# Editing a nanobody against plastocyanin

The nanobody covers a surface of bacterial plastocyanin made mostly of loops. Two phenylalanines, a proline and a leucine offer nonpolar packing, a threonine and a histidine offer hydrogen bonds, and aspartates add negative charge.

Target sequence: MKASTAILGLAFALASVAQAASSTMPATTPPTIVIDKFAFTPGEITVVAGTTVVWLNHDQTPHAIAARDHSFASKAMDTDDRFEHRFATAGDFSYVCSLHPFMTGIVHVRPTSPSAAQRPRHLK

Starting nanobody: EVQLVESGGRLVRTGGSLRLSCAASGFGSRSYDAGWFRQAPGKEREVVAAINVGDGKTWHADSVKGRFTISRDNAKNTVYLQMNSLKPEDTAVYYCAALIVRVGSTIYYWYWGQGTQVTVSS

The two are predicted to dock like this:
């Protein structure tokens, strides 16, 4: 279901065109924050609302993710464990490792753009 | 039982060097995090450096980065803090600490040494 390109469709509407809605985005690799050497890398990222972000622990030390506003948290993550969180709402989300509070990071979440959803119609 | 014993704290002059040692016992073969914390008079205890004894990865607070180095010698079960370019602001009681965390467990154990005084004179 994933790798498919969207468009067949309006082949029906011979009279018109809805464009293929999109370029197919590369991948399905979600934004990933690697935990290594007691640090989140990248320590600061920006995504759009609706994006799932993945944390992956590459240290032998267990780590955990805890949002400062308490909106998300993981259990302790052993080596190669993953934690995912979907950011539905725009905002800035600072977080720490709850086991090592000196480890900090931030996710900036921007609203989805409703850009150009509307084309002017020609009157006349 | 887990024990942590610090040594090496003393009076040194500004610009001097000092090495602190933390002899650790009772961990068996478990991997653990070790760290050095310090507490100056009238201030809260703060973390200075951390190391995982299993993989050797380290972290240092910005206030000491480039001057202090945490290290370990697993054959001796000892964690060190090499302190160079000492400043009066580094004056504090230094504590060795260890954390054992087991994935899937709610039990987290912080173990602390008794502390060793470091005094940096102008």
């Amino acid at each position: 279901m994933k790798a498919s390109t969207a468009i067949l469709g309006l082949a029906f509407a011979l009279a018109s065109v809805a464009q293929a809605a999109s370029s197919t985005m590369p991948a399905t690799t979600p934004p990933t924050i690697v935990i290594d050497k007691f640090a989140f890398t990248p320590g600061e990222i920006t995504v759009v609302a609706g994006t799932t972000v993945v944390w992956l622990n590459h240290d032998q030390t267990p780590h955990a993710i805890a949002a400062r506003d308490h909106s998300f948290a993981s259990k302790a993550m052993d080596t190669d464990d993953r934690f995912e969180h979907r950011f539905a709402t725009a905002g800035d989300f600072s977080y720490v490792c709850s086991l090592h509070p000196f480890m900090t990071g931030i996710v900036h979440v921007r609203p989805t753009s409703p850009s150009a959803a509307q084309r002017p119609r020609h009157l006349k | 039982e887990v024990q942590l014993v610090e040594s090496g704290g003393r009076l040194v002059r500004t610009g001097g060097s000092l090495r602190l040692s933390c002899a650790a016992s009772g961990f068996g073969s478990r991997s653990y995090d070790a760290g050095w914390f310090r507490q100056a008079p009238g201030k809260e205890r703060e973390v200075v450096a951390a190391i995982n004894v299993g993989d050797g990865k380290t972290w240092h607070a910005d206030s000491v980065k480039g001057r202090f180095t945490i290290s370990r010698d697993n054959a001796k079960n000892t964690v060190y803090l090499q302190m160079n370019s000492l400043k009066p602001e580094d004056t504090a009681v230094y504590y060795c600490a260890a954390l054992i965390v087991r994935v899937g467990s709610t039990i987290y154990y912080w173990y602390w040494g008794q502390g060793t005084q470091v005094t940096v004179s102008s």

All structures and binding effects described here come from computation, and none has been measured. Residues are numbered sequentially along each chain rather than by an antibody scheme.

In the starting model, Asp33 in the binder's first binding loop, CDR1, hydrogen-bonds to target Thr61 and His100. CDR2 gathers around target Phe38 and reaches Asp36 and Asp59, while CDR3 lies against target Pro62, Asp78 and Leu99. Each round edits the best design so far and is compared with it.

Round 1. The edit is Asp55 to Thr in CDR2. The aspartate rests against target Gln60 and hydrogen-bonds to its backbone, close to the like charge of target Asp59. The edit is predicted to weaken binding and is dropped. The variant has no reliable pose, but the aspartate's contacts may be worth more than relief from repulsion.

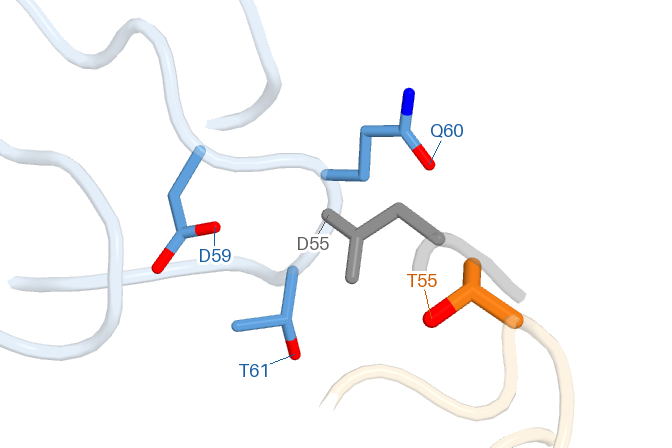
Binder Asp55 to Thr beside target Asp59, Gln60 and Thr61, with the old side chain gray, the new one orange and target residues blue. The close-ups each come from a single predicted structure, whose polar contacts are dashed; some don't hold up in repeat predictions, and the text doesn't count them.

Round 2. Asp55 to Lys and Thr58 to Met in CDR2 join Tyr108 to Val in CDR3. Asp55 contacts target Gln60, Thr58 grazes target Lys37 and Phe38, and Tyr108 leans on target Leu99. The combination is strongly disfavored by the calculation, so the starting design stays. No dependable pose emerges, and the loss cannot be assigned to one edit.

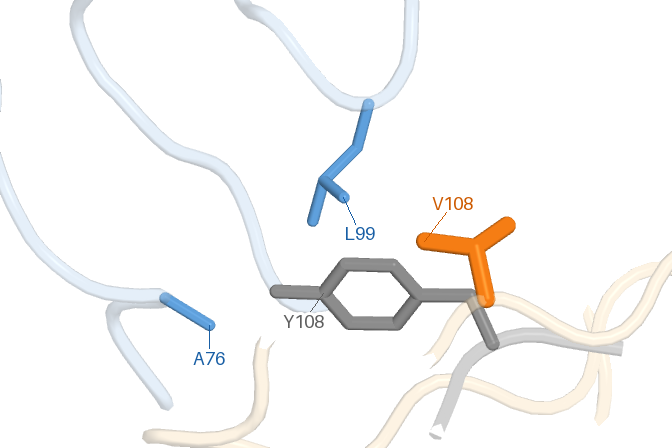
Binder Tyr108 to Val near target Ala76 and Leu99, with the variant laid onto the earlier pose.

Round 3. Thr58 to Tyr enlarges a CDR2 residue that only brushes target Lys37 and Phe38. This is computed to be favorable, and the variant becomes the best design so far. Tyrosine touches the same residues just as lightly, so the contacts do not explain the gain.

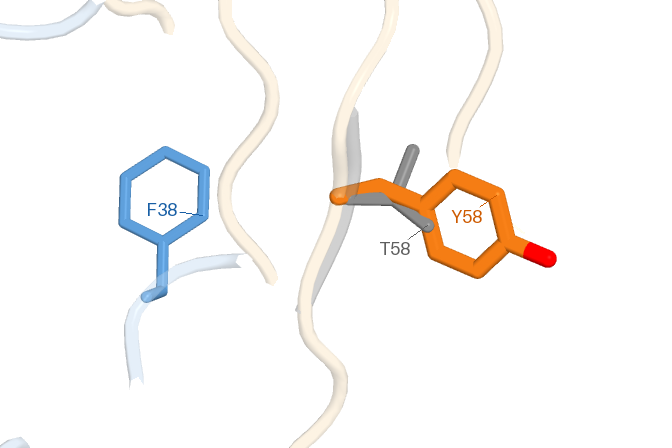
Binder Thr58 to Tyr near target Phe38, with the old binder laid onto the new pose.

Round 4. The edits are Ile51 to Leu and Asp55 to Leu in CDR2, with Ser105 to Thr in CDR3. Ile51 skims target Phe38, Asp55 bonds to target Gln60, and Ser105 shares a backbone-to-backbone hydrogen bond with target Ala76. Together they are predicted to weaken binding greatly, and none is kept. The pose is uncertain. Leucine cannot make the aspartate's hydrogen bond, which is one possible cause among several.

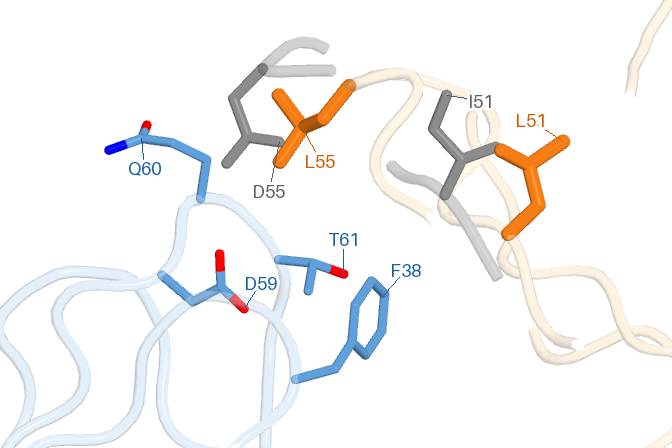
Binder Asp55 to Leu and Ile51 to Leu, with target Phe38, Asp59, Gln60 and Thr61.

Round 5. Lys57 to Ser shortens a CDR2 side chain that forms salt bridges with target Asp36 and Asp59, lies along target Lys37 and hydrogen-bonds to the backbone of target His58. The edit is computed to be very unfavorable and is discarded. Serine merely grazes target Phe38, and binder Asp55 loses both its bond to target Gln60 and its closeness to Asp59. The long side chain probably helps seat this stretch of the loop.

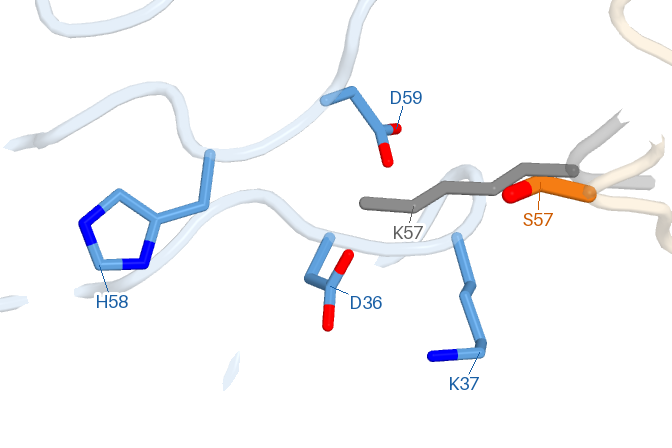
Binder Lys57 to Ser, with target Asp36, Lys37, His58 and Asp59.

Round 6. Ile107 to Asn puts a polar group at a CDR3 position with no lasting target contact. Predicted binding is essentially unchanged, and the best design so far keeps isoleucine. Asparagine finds no steady partner either, which likely explains the tolerance.

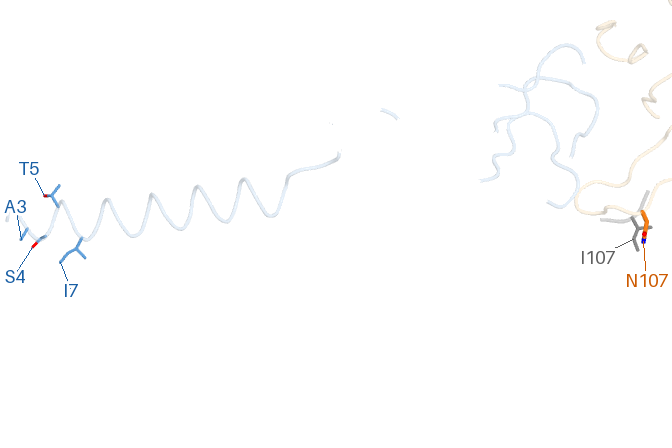
Binder Ile107 to Asn, with target Ala3, Ser4, Thr5 and Ile7.

Round 7. Asn52 to Ile replaces a CDR2 residue that hydrogen-bonds to target Thr61. The calculation strongly disfavors the edit, and it is dropped. The variant cannot be placed with confidence. Isoleucine's branched, nonpolar side chain may fit poorly where a small amide meets the target's polar groups.

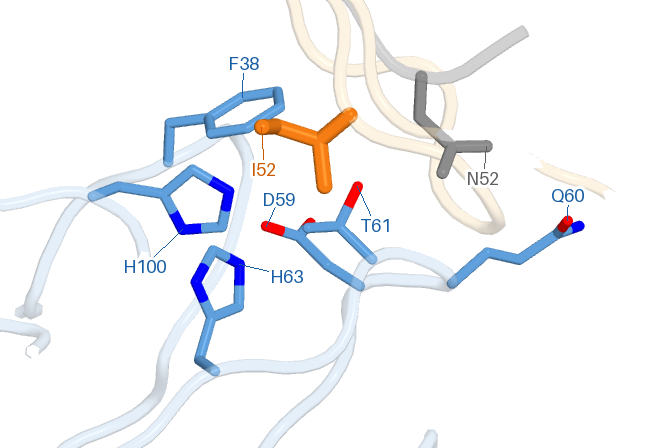
Binder Asn52 to Ile, laid onto the earlier pose, among target residues including Phe38, Gln60 and Thr61.

Round 8. Asn52 to Tyr swaps the same partner of target Thr61 for an aromatic ring with a hydroxyl. Binding is predicted to weaken sharply, so asparagine stays. Again there is no trustworthy pose. Since tyrosine can hydrogen-bond, the two substitutions together suggest that size and shape matter here.

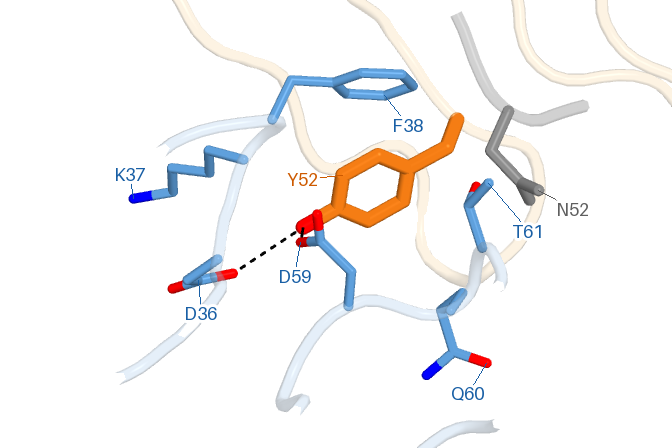
Binder Asn52 to Tyr, with target residues including Phe38, Asp59, Gln60 and Thr61.

Round 9. Asp55 to Tyr replaces the CDR2 carboxylate that sits near target Asp59 and bonds to the backbone of target Gln60. The edit is computed to be unfavorable and is not carried forward. Tyrosine still rests on Gln60 but makes no hydrogen bond, while binder Lys57 gains contact with Gln60 and loses its salt bridge to Asp59. As with threonine, lost polar contacts may outweigh the removal of a repulsion.

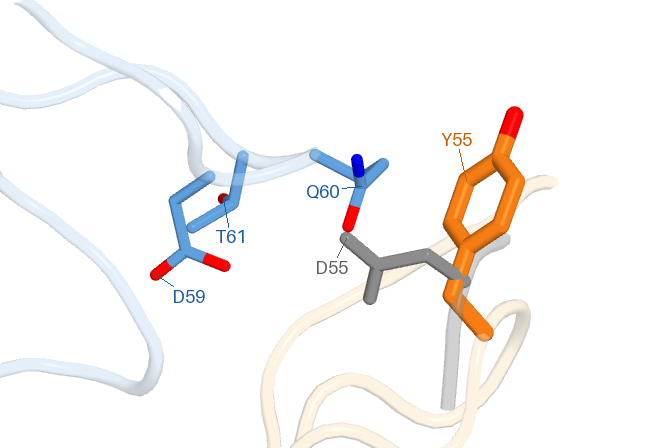
Binder Asp55 to Tyr beside target Asp59, Gln60 and Thr61.

Round 10. Ser31 to Ile in CDR1 comes with Tyr58 to Thr in CDR2 and Ile107 to Asn in CDR3. Ser31 and Ile107 have no steady target contact, and Tyr58 brushes target Lys37 and Phe38. The set is predicted to strengthen binding, and all three edits enter the best design so far. The edited positions gain no contacts, but the pose shifts. Binder Tyr32 now lies against target Thr61 and Pro62, binder Asn52 and Asp55 lose their hydrogen bonds to the target, and binder Leu99 stops packing against target Leu99. The benefit may come from this repositioning, though no single edit can be credited.

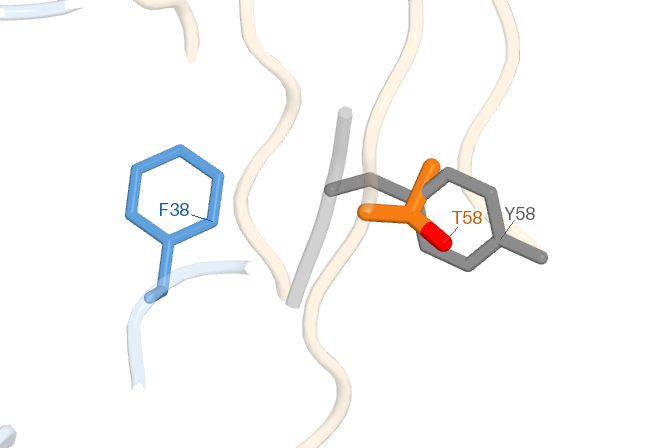
Binder Tyr58 to Thr near target Phe38.

Round 11. Asp33 to Asn neutralizes a CDR1 residue that presses against target Phe38 and Thr61 and hydrogen-bonds to Thr61 and His100. The edit is heavily disfavored by the calculation and is discarded. Asparagine keeps both hydrogen bonds and loses only the packing on Thr61. A charged carboxylate may accept stronger bonds here than a similarly shaped amide.

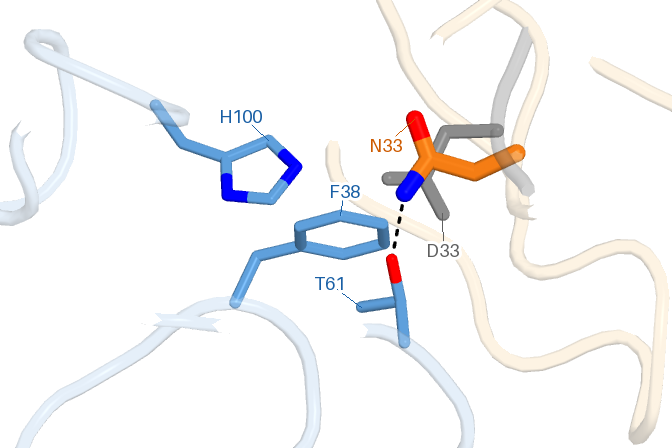
Binder Asp33 to Asn, with target Phe38, Thr61 and His100.

Round 12. Asp33 to Asn is combined with Lys57 to Thr in CDR2 and Leu99 to Lys in CDR3. Asp33 bonds to target Thr61 and His100, which binder Leu99 only skims, and Lys57 bridges target Asp36 and Asp59. The trio is computed to be highly unfavorable and is not kept. No reliable pose is found. The Asp33 edit, costly alone, could account for much of the loss.

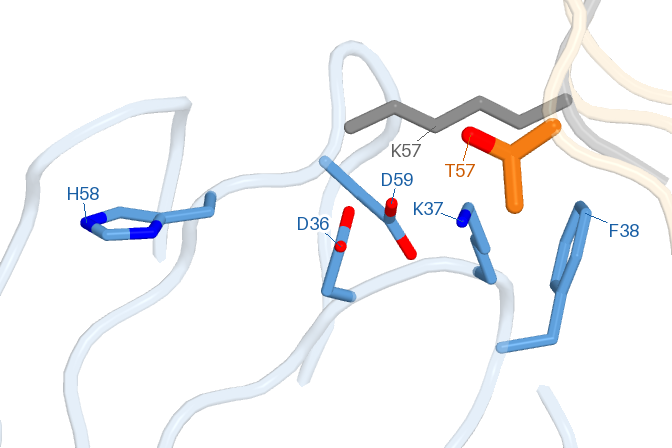
Binder Lys57 to Thr, laid onto the earlier pose, with target Asp36, Lys37, Phe38, His58 and Asp59.

Round 13. Tyr32 to Val, Lys57 to Ser and Trp110 to Arg alter one residue in each CDR. Tyr32 covers target Thr61 and Pro62, Lys57 pairs with target Asp36 and Asp59, and Trp110 rests on target His100 while hydrogen-bonding to the backbone of target Leu99. These edits are predicted to weaken binding and are dropped. Valine retains only Pro62, serine only target Lys37, and arginine only the backbone bond. Binder Tyr108 also leaves target Leu99. New packing by binder Asp33 on target His100 and binder Ala50 on target Phe102 apparently does not repay these losses.

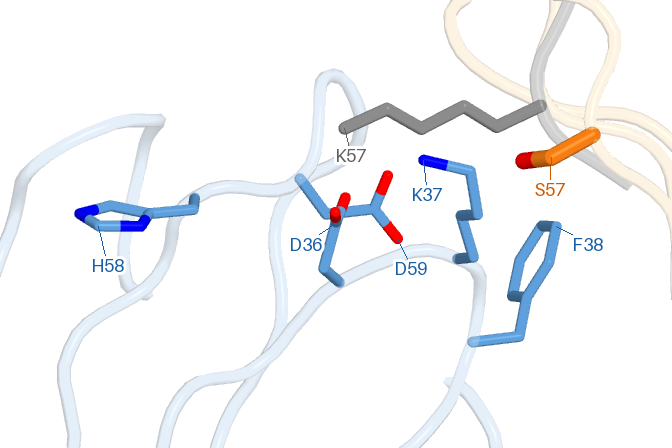
Binder Lys57 to Ser, with target Asp36, Lys37, Phe38, His58 and Asp59.

Round 14. Lys57 to Glu reverses the charge of the CDR2 residue bridging target Asp36 and Asp59. The edit is computed to be about neutral, and lysine stays. Glutamate keeps only the packing against target Lys37. Meanwhile, binder Asn52 gains a hydrogen bond to the backbone of target Gln60, and binder Ala50 trades target Phe38 for Phe102. The salt bridges therefore seem dispensable in this design, perhaps because a fairly long side chain and nearby adjustments compensate.

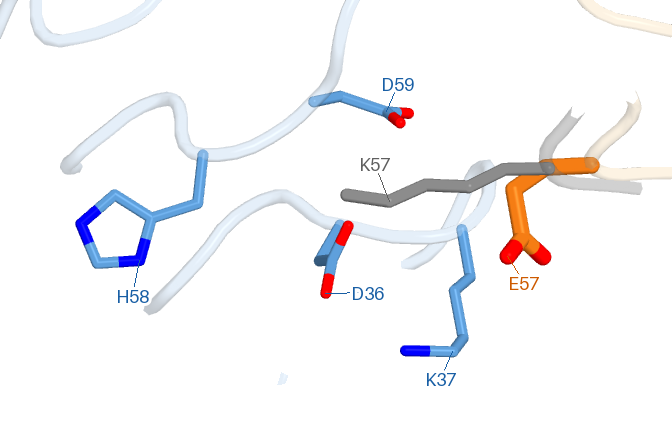
Binder Lys57 to Glu, with target Asp36, Lys37, His58 and Asp59.

Round 15. Tyr32 to Pro in CDR1 accompanies Ile51 to Gly and Asp55 to Glu in CDR2. Tyr32 lies on target Thr61 and Pro62, Ile51 grazes target Phe38, and Asp55 touches target Gln60 near Asp59. The calculation strongly disfavors the set, and none is kept. With no dependable pose the cause is unclear, although proline restricts a backbone and glycine loosens it, so either could reshape the loops.

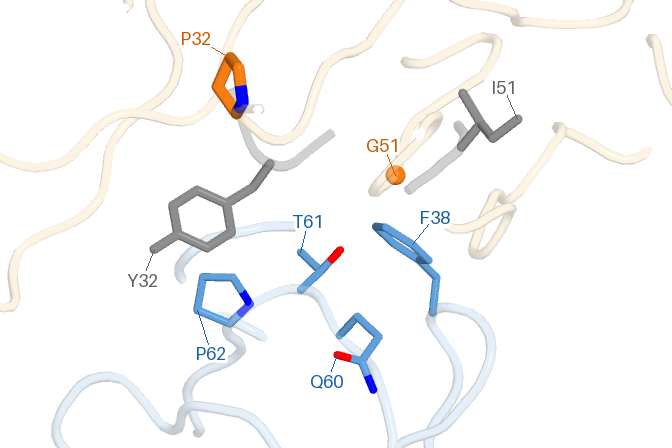
Binder Tyr32 to Pro and Ile51 to Gly, with target Phe38, Gln60, Thr61 and Pro62.

Round 16. The edits are Ile51 to Trp and Trp59 to Tyr in CDR2, plus Tyr108 to Asp in CDR3. Ile51 brushes target Phe38, Trp59 rests on target Phe38 and Phe102, and Tyr108 spans target Pro62, Ala76 and Leu99. Binding is predicted to weaken greatly, and the edits are discarded. The pose is unresolved. Reduced aromatic cover of nonpolar surface, or crowding at binder position 51, could be responsible.

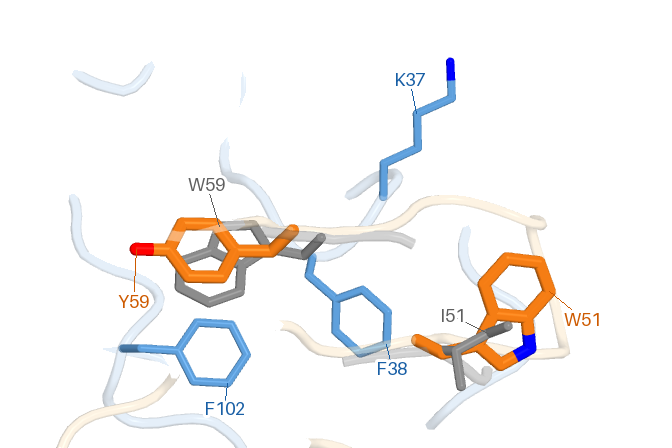
Binder Trp59 to Tyr and Ile51 to Trp, laid onto the earlier pose, with target Lys37, Phe38 and Phe102.

The best design overall comes from round 10. Because position 58 returns to threonine, it differs from the start only by Ser31 to Ile and Ile107 to Asn. It is strongly favored over the start by the calculation, and its modelled interface is moderately confident.

Final nanobody: EVQLVESGGRLVRTGGSLRLSCAASGFGSRIYDAGWFRQAPGKEREVVAAINVGDGKTWHADSVKGRFTISRDNAKNTVYLQMNSLKPEDTAVYYCAALIVRVGSTNYYWYWGQGTQVTVSS

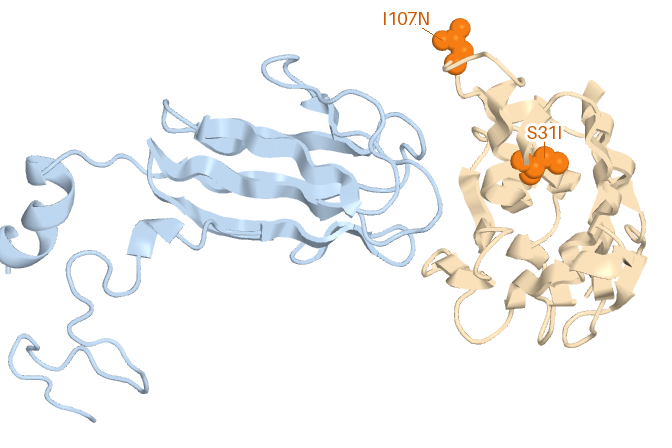
The final complex, with the target pale blue, the binder pale orange and the side chains that differ from the start as orange spheres.

Against this target, the predictions favor a compact polar center surrounded by aromatic packing. Single edits support a binder aspartate at 33 facing target Thr61 and His100, a small polar asparagine at 52, and an aspartate at 55 beside target Gln60 despite the nearby like charge. Binder position 57 appears to need length more than a particular charge, since lysine and glutamate fare similarly.

Around this center, binder Tyr32 covers target Thr61 and Pro62, Trp59 covers target Phe38 and Phe102, Tyr108 covers target Pro62, Ala76 and Leu99, and Trp110 covers target His100. The case for these aromatics is less direct, as each is replaced only alongside other edits. Overall, the predictions favor varying positions outside the contact surface, such as 31 and 107, while avoiding a neutral amide at 33, bulky residues at 52, replacement of Asp55, and short side chains at 57.